# Tuning a minibinder against a response regulator

The target, a response regulator from Hyphomicrobiales (possibly one domain of it): MAVFVIEDDEAVRDALVILLSQFGHQVSGYPDAESFLTDVLPGEDDVVLIDLGLPGLPGNQLLRWLNALAAPPRVVVISGQSQSAILDAMRDFSAVPVLRKPLTVGSLSAVL

The starting binder, 76 residues long: NNSSSEPLSEKELEEAYQEALEQARREGLMEGATEEDKKKLDKLVRGFLPNFNQIKSKELARELLFEYVENFFKNQ

Here is the predicted structure of the unmutated complex.
């Protein structure tokens, strides 16, 4: 199992990579969806943490691409947006965990 | 299982991309696009396209690629 972090904020991305690595996971961080998709195809045993507010391909569209795989990975969405903005962005998706920023060790460990 | 959603071939992925571009041209999304913009789009798509062989079907790949192309030109 590998964990992929797609987050454009370098400080948040680096902190997540460090924290999740301390949990014992193999962790890779990417600043946007395109760099992620160019580098790797996640498997069904992997976890992808996606920030909704990505530059380029928006995070909810990346989620749609991952769900279109024959064997989709697990996805957790991360957002600092308002509740109404999250509900709008996620209206076409069900059963996808959403973590509100700021993130905690407890909230991250609970979804993994 | 894998037999019901066989990986897309390189040819199928290429066809999906060209069909998405053709749709974008028909819808006027590429009207006024510079050659630089077209090259930038192509470089980005070529980077990730081989990794899309596990998309469920060619039709879905085409739809997703068209949405990517549409987003690219609307946000440039």
């Amino acid at each position: 199992m590998a964990v992929f972090v797609i987050e454009d904020d370098e400080a948040v991305r680096d902190a997540l990579v460090i924290l999740l690595s301390q949990f014992g996971h193999q962790v890779s961080g990417y600043p946007d969806a395109e760099s992620f998709l160019t580098d790797v195809l996640p498997g069904e045993d992997d976890v992808v943490l996606i920030d909704l507010g990505l530059p380029g391909l928006p995070g909810n569209q990346l989620l749609r691409w991952l769900n279109a795989l024959a064997a989709p990975p697990r996805v957790v969405v991360i957002s600092g947006q308002s509740q109404s903005a999250i509900l709008d962005a996620m209206r076409d998706f069900s059963a996808v965990p959403v973590l509100r920023k700021p993130l905690t060790v407890g909230s991250l460990s609970a979804v993994l | 299982n894998n037999s019901s959603s066989e990986p897309l071939s390189e040819k199928e992925l290429e066809e999906a991309y060209q069909e998405a571009l053709e749709q974008a041209r028909r819808e006027g999304l590429m009207e006024g696009a510079t050659e630089e913009d077209k090259k930038k789009l192509d470089k980005l798509v070529r980077g990730f396209l081989p990794n899309f062989n596990q998309i469920k079907s060619k039709e879905l790949a085409r739809e997703l690629l068209f949405e990517y192309v549409e987003n690219f030109f609307k946000n440039q």

The site centers on the target's hydrophobic Leu37, Trp65, Ala68 and Leu69, bordered by charged Glu34 and Arg64 and by exposed backbone. The binder covers it with helix 2, helix 3 and the loop between them. All structures and binding effects described here are computed, not measured. Each design is compared with the parent, the best sequence so far.

## F48L

Problem: Binder Phe48, on helix 2, rests against target Glu34, Leu37 and Trp65. What does a smaller leucine do?

Solution: Computed binding goes down. Leu48 touches target Glu34, Leu37 and Thr38, but both it and binder Tyr68 lose target Trp65, which may explain the drop.

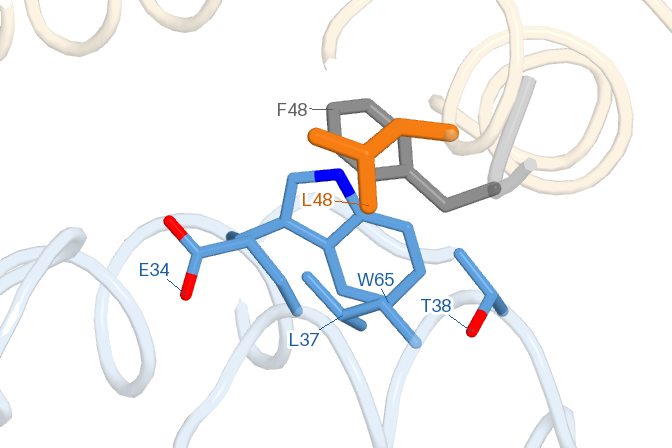
F48L by target Glu34, Leu37 and Trp65, with the old side chain gray, the new one orange and target residues blue. Only one of the repeated predictions is pictured each time, with dashes for its possible hydrogen bonds; the text follows the consensus of the predictions, so the two can differ.

## L64K

Problem: Binder Leu64, on helix 3, lies against target Arg64 and Trp65. How does lysine fare?

Solution: The modelled interface deteriorates sharply. Lys64 contacts target Trp65 and Ala68 but brings a positive charge close to Arg64, probably causing repulsion.

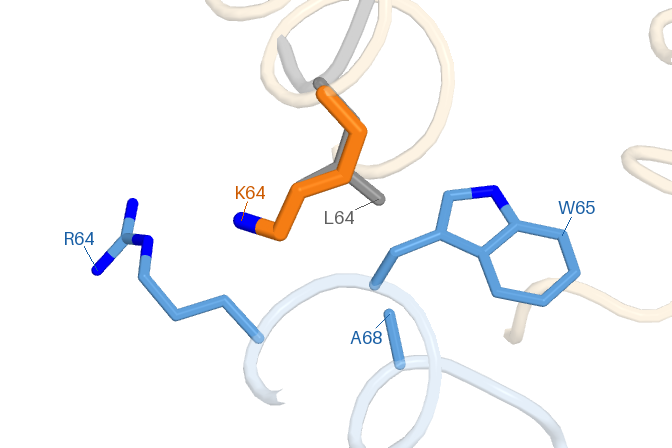
L64K beside target Arg64, Trp65 and Ala68.

## F52M

Problem: Binder Phe52, on helix 2, contacts target Leu37 and Trp65. What if it becomes methionine?

Solution: The change is predicted to boost binding, making this the new parent. Met52 touches only target Trp65, which binder Tyr68 loses. Contacts alone don't explain the gain; a flexible chain may fit more easily than a ring.

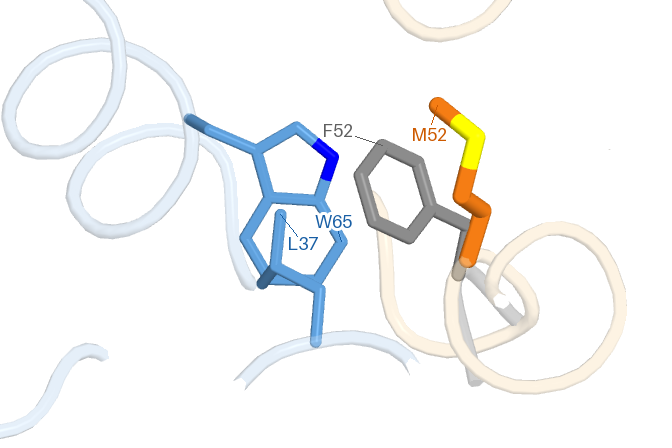
F52M next to target Leu37 and Trp65.

## N51S+L64F+N71D

Problem: Binder Asn51 (helix 2) hydrogen-bonds to the backbone of target Leu37 and Thr38. On helix 3, Leu64 meets target Arg64 and Trp65, while binder Asn71 bonds to target Gly56's backbone and touches Pro58. What follows from replacing all three?

Solution: By the model, this design is much less likely to bind. Ser51 keeps only the bond to target Leu37, Phe64 adds target Ala68, and Asp71 makes little contact. Binder Ile55 and Leu60 lose target Ala68. The missing hydrogen bonds are plausible causes, though no change is isolated.

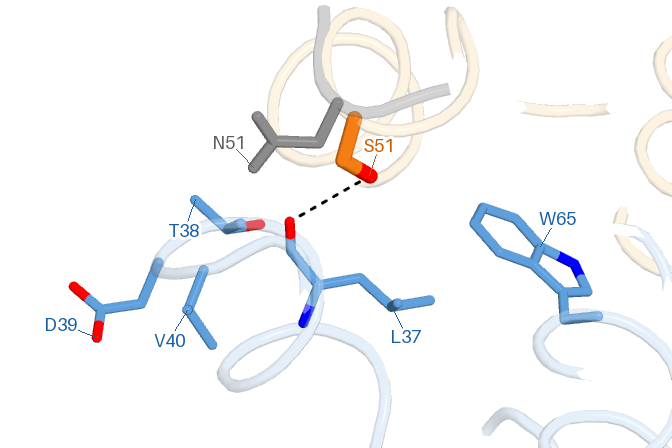
N51S near target Leu37, Thr38 and Asp39.

## G47L+K56W+N71P

Problem: Binder Gly47 (helix 2) grazes target Thr38, and binder Asn71 bonds to target Gly56. The loop's Lys56 hydrogen-bonds to the backbone of target Asn67 and Ala68 and leans on Ala68 and Leu69. How does this trio of changes do?

Solution: Computed binding falls steeply, and no reliable bound arrangement emerges. Proline may disturb helix 3, or tryptophan the loop.

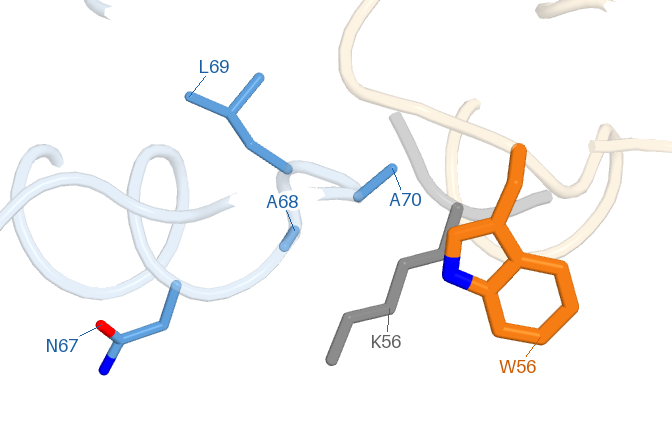
K56W laid onto the parent's pose, by target Asn67, Ala68 and Leu69.

## I55A

Problem: Ile55, in the binder's loop, nestles against target Trp65, Ala68 and Leu69. What happens with alanine?

Solution: The change is computed to be strongly unfavorable. Ala55 only brushes target Ala68 and Leu69, probably leaving this hydrophobic patch underfilled.

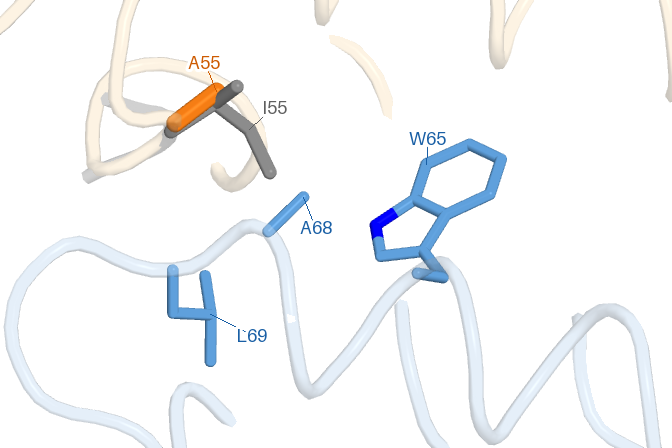
I55A facing target Trp65, Ala68 and Leu69.

## N51L

Problem: Binder Asn51 bonds to the backbone of target Leu37 and Thr38. How does similarly sized leucine compare?

Solution: It is predicted to diminish binding greatly. Leu51 touches target Leu37, Thr38 and Val40, but its side chain cannot form hydrogen bonds, and packing apparently doesn't compensate.

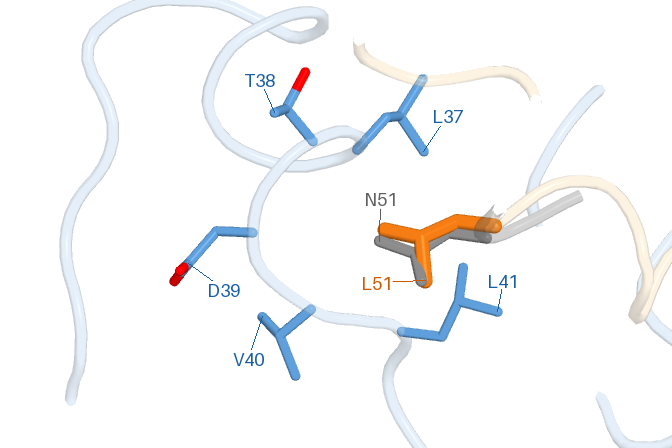
N51L alongside target Leu37, Thr38 and Val40.

## F48W+I55L+E67D

Problem: Binder Phe48 now touches target Glu34 and Leu37, while binder Ile55 covers target Trp65, Ala68 and Leu69. Glu67, on helix 3, skims target Gln61 and Arg64. What do three conservative changes bring?

Solution: The modelled interface deteriorates badly. Trp48 contacts target Leu37 and Trp65, Asp67 forms a salt bridge with target Arg64, and Leu55 loses target Trp65. Extra bulk at 48 or poorer loop packing could be responsible.

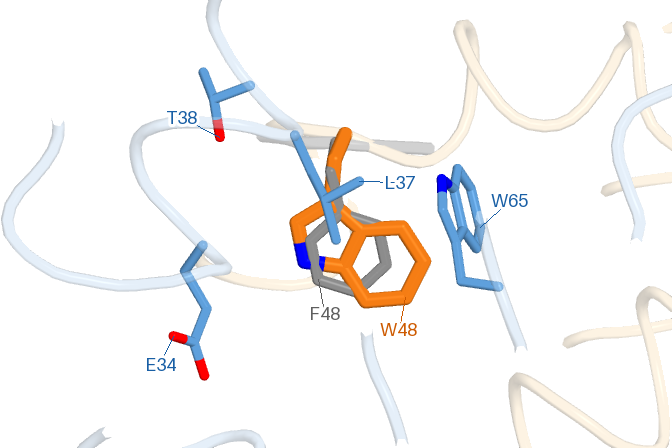
F48W among target Glu34, Leu37 and Trp65.

## F48L

Problem: With Met52 in the parent, binder Phe48 contacts target Glu34 and Leu37. What does leucine do in this setting?

Solution: Computed binding goes up, and Leu48 is kept. It touches target Leu37 and Trp65, and binder Tyr68 regains Trp65. Binder Asn51 shifts a backbone bond from target Thr38 to Asp39, while binder Gln54 loses target Leu41. The same change was unfavorable beside Phe52, so methionine may give leucine room to reach the tryptophan.

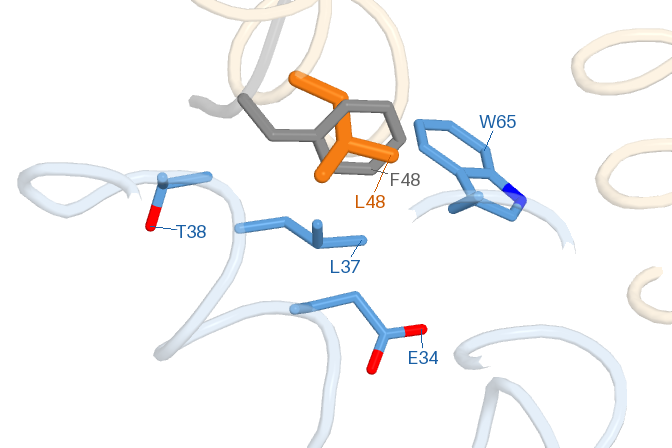
F48L with target Glu34, Leu37, Thr38 and Trp65.

## Q54M

Problem: Binder Gln54, on helix 2, shares a backbone-to-backbone hydrogen bond with target Ala70. What is methionine's effect?

Solution: This design is less likely to bind, by the model. Met54 keeps that bond and reaches target Leu41, but binder Asn51 loses both target Leu41 and its bond to Asp39. The new contact seems to come at a neighbor's expense.

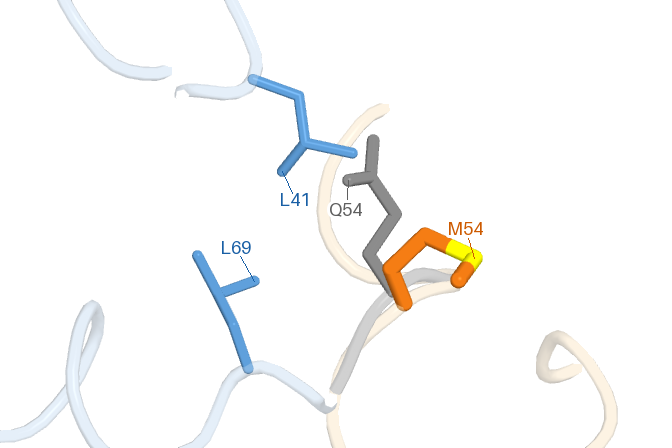
Q54M near target Leu41 and Leu69.

## G47A

Problem: Binder Gly47 scarcely meets target Thr38. What does adding a methyl group do?

Solution: Computed binding is about the same, and the parent stays. Ala47 remains peripheral, which probably explains the tolerance, although binder Leu60 loses target Ala68.

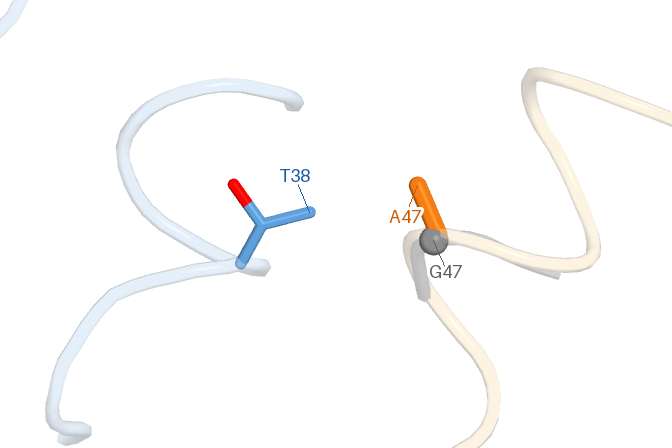
G47A beside target Thr38.

## K56L

Problem: Binder Lys56 engages target Asn67, Ala68 and Leu69. How does leucine do there?

Solution: The change is predicted to diminish binding severely, and the binder cannot be placed with confidence. Lysine may matter because it combines a long nonpolar stem with a hydrogen-bonding tip.

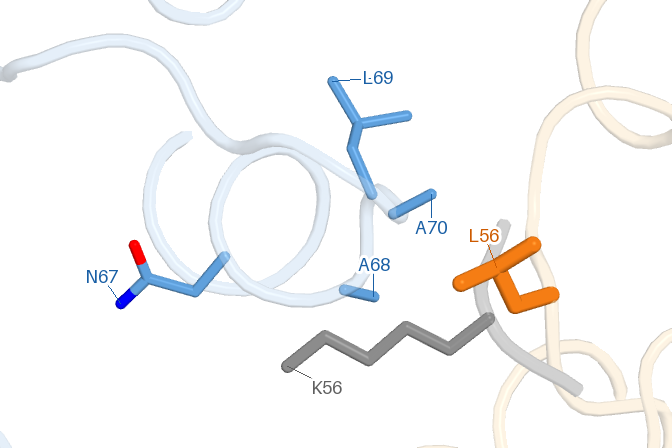
K56L by target Asn67, Ala68, Leu69 and Ala70.

## L48R+E63R+L64V

Problem: Binder Leu48 contacts target Leu37 and Trp65. On helix 3, Glu63 grazes target Arg64, and binder Leu64 meets Arg64 and Trp65. What comes of two arginines and a valine?

Solution: Computed binding plunges, leaving no dependable pose to inspect. Positive charge on the hydrophobic patch or near target Arg64 could be costly, as could the shorter valine.

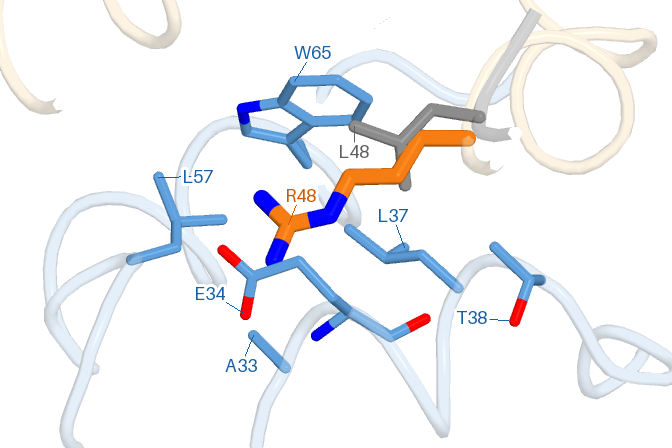
L48R laid onto the parent's pose, by target Glu34, Leu37 and Trp65.

## G47A+I55F+N71I

Problem: Binder Gly47 skims target Thr38, binder Ile55 now rests only on target Ala68, and binder Asn71 bonds to target Gly56 and touches Pro58. How do alanine, phenylalanine and isoleucine fare together?

Solution: The modelled interface improves, and all three changes carry forward. Phe55 spans target Trp65, Ala68 and Leu69. Ile71 gives up the hydrogen bond and lies against target Pro58 and Gln61. Ala47 stays marginal and was neutral alone, so packing at 55, 71 or both probably supplies the gain.

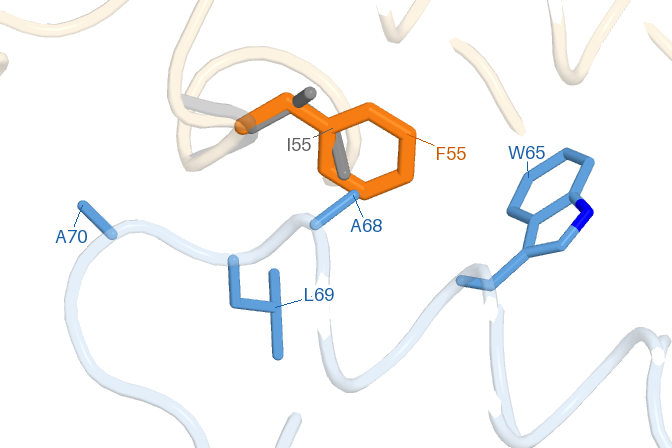
I55F facing target Trp65, Ala68 and Leu69.

## L48F+K56L+E63F

Problem: Binder Leu48 touches target Leu37, Thr38 and Trp65; binder Lys56 holds target Asn67 through Leu69; binder Glu63 now forms a salt bridge with target Arg64. What if all three change?

Solution: The combination is computed to be highly unfavorable and yields no trustworthy pose. K56L did likewise alone, so it may suffice here.

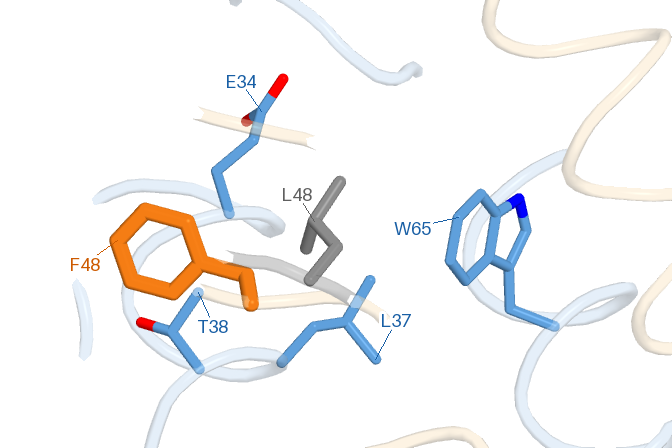
L48F laid onto the parent's pose, near target Leu37, Thr38 and Trp65.

## K56W+L65I+E67Q

Problem: Binder Lys56 holds target Asn67 through Leu69. On helix 3, Leu65 brushes target Trp65, while binder Glu67 hydrogen-bonds to target Gln61 and pairs with Arg64's charge. What do these replacements do?

Solution: By the model, the design is far less likely to bind, and its placement is uncertain. Losing Lys56 is the likeliest cause, though glutamine also removes a negative charge.

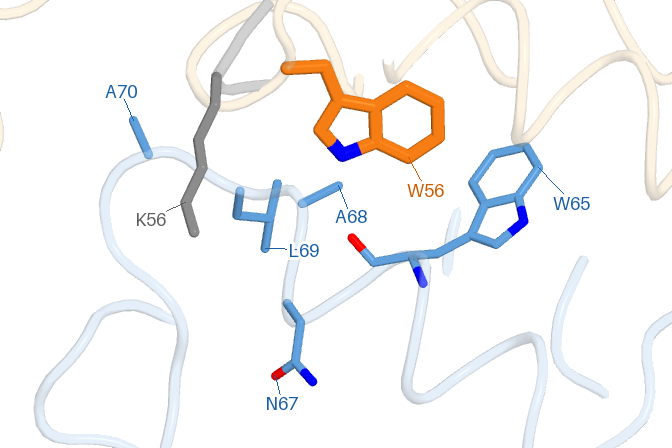
K56W laid onto the parent's pose, beside target Asn67, Ala68 and Leu69.

## M52Y

Problem: Binder Met52 sits against target Trp65. How does tyrosine compare?

Solution: Computed binding goes down sharply. Tyr52 still touches target Trp65 and binder Gln54 regains target Leu41, but binder Asn51 loses its bond to target Asp39. As with phenylalanine, a rigid ring seems to fit less well.

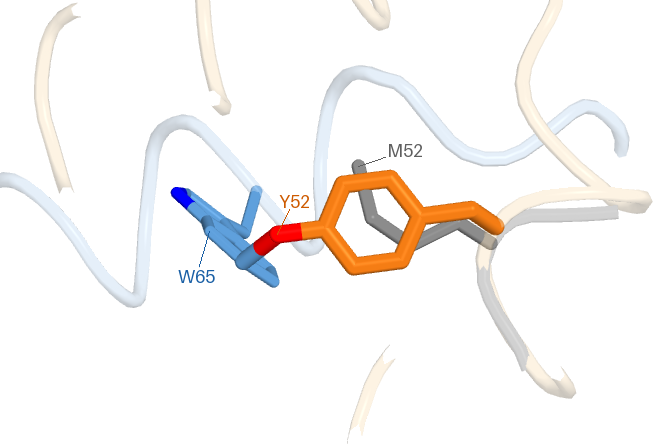
M52Y next to target Trp65.

## What this target wants

The best design, G47A+F48L+F52M+I55F+N71I, is far more likely to bind than the start, by the model, and its interface is confidently predicted.

Its sequence: NNSSSEPLSEKELEEAYQEALEQARREGLMEGATEEDKKKLDKLVRALLPNMNQFKSKELARELLFEYVEIFFKNQ

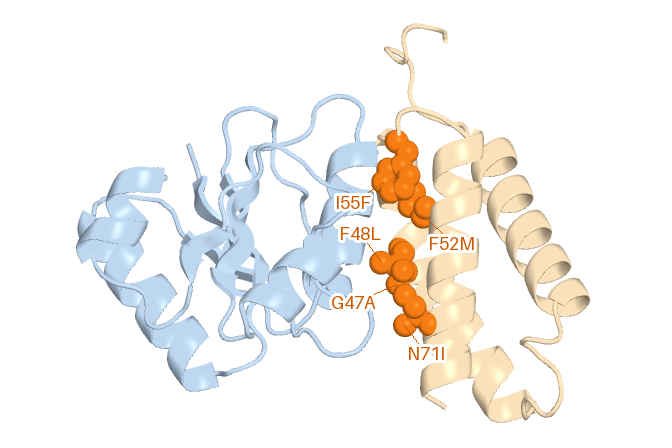
The final complex, with the target pale blue, the binder pale orange and the changed side chains as orange spheres.

The predictions favor a fitted hydrophobic cover over target Trp65: binder Leu48 paired with flexible Met52, a large nonpolar residue at 55, and Leu64. Binder Tyr68, never varied, joins this cover and hydrogen-bonds to target Glu34. Binder Phe55 and Ile71 are supported only as part of a combination.

Around that core, they favor binder Asn51 and Lys56, which bond to exposed target backbone. Binder Glu63 and Glu67 complement target Arg64, though neither was changed alone.

They disfavor positive charge at binder position 64, aromatic rings at 52, alanine at 55, methionine at 54, and hydrophobic replacements at 51 or 56. Neighbors are best judged together, since leucine at 48 is predicted to help only once Met52 is present.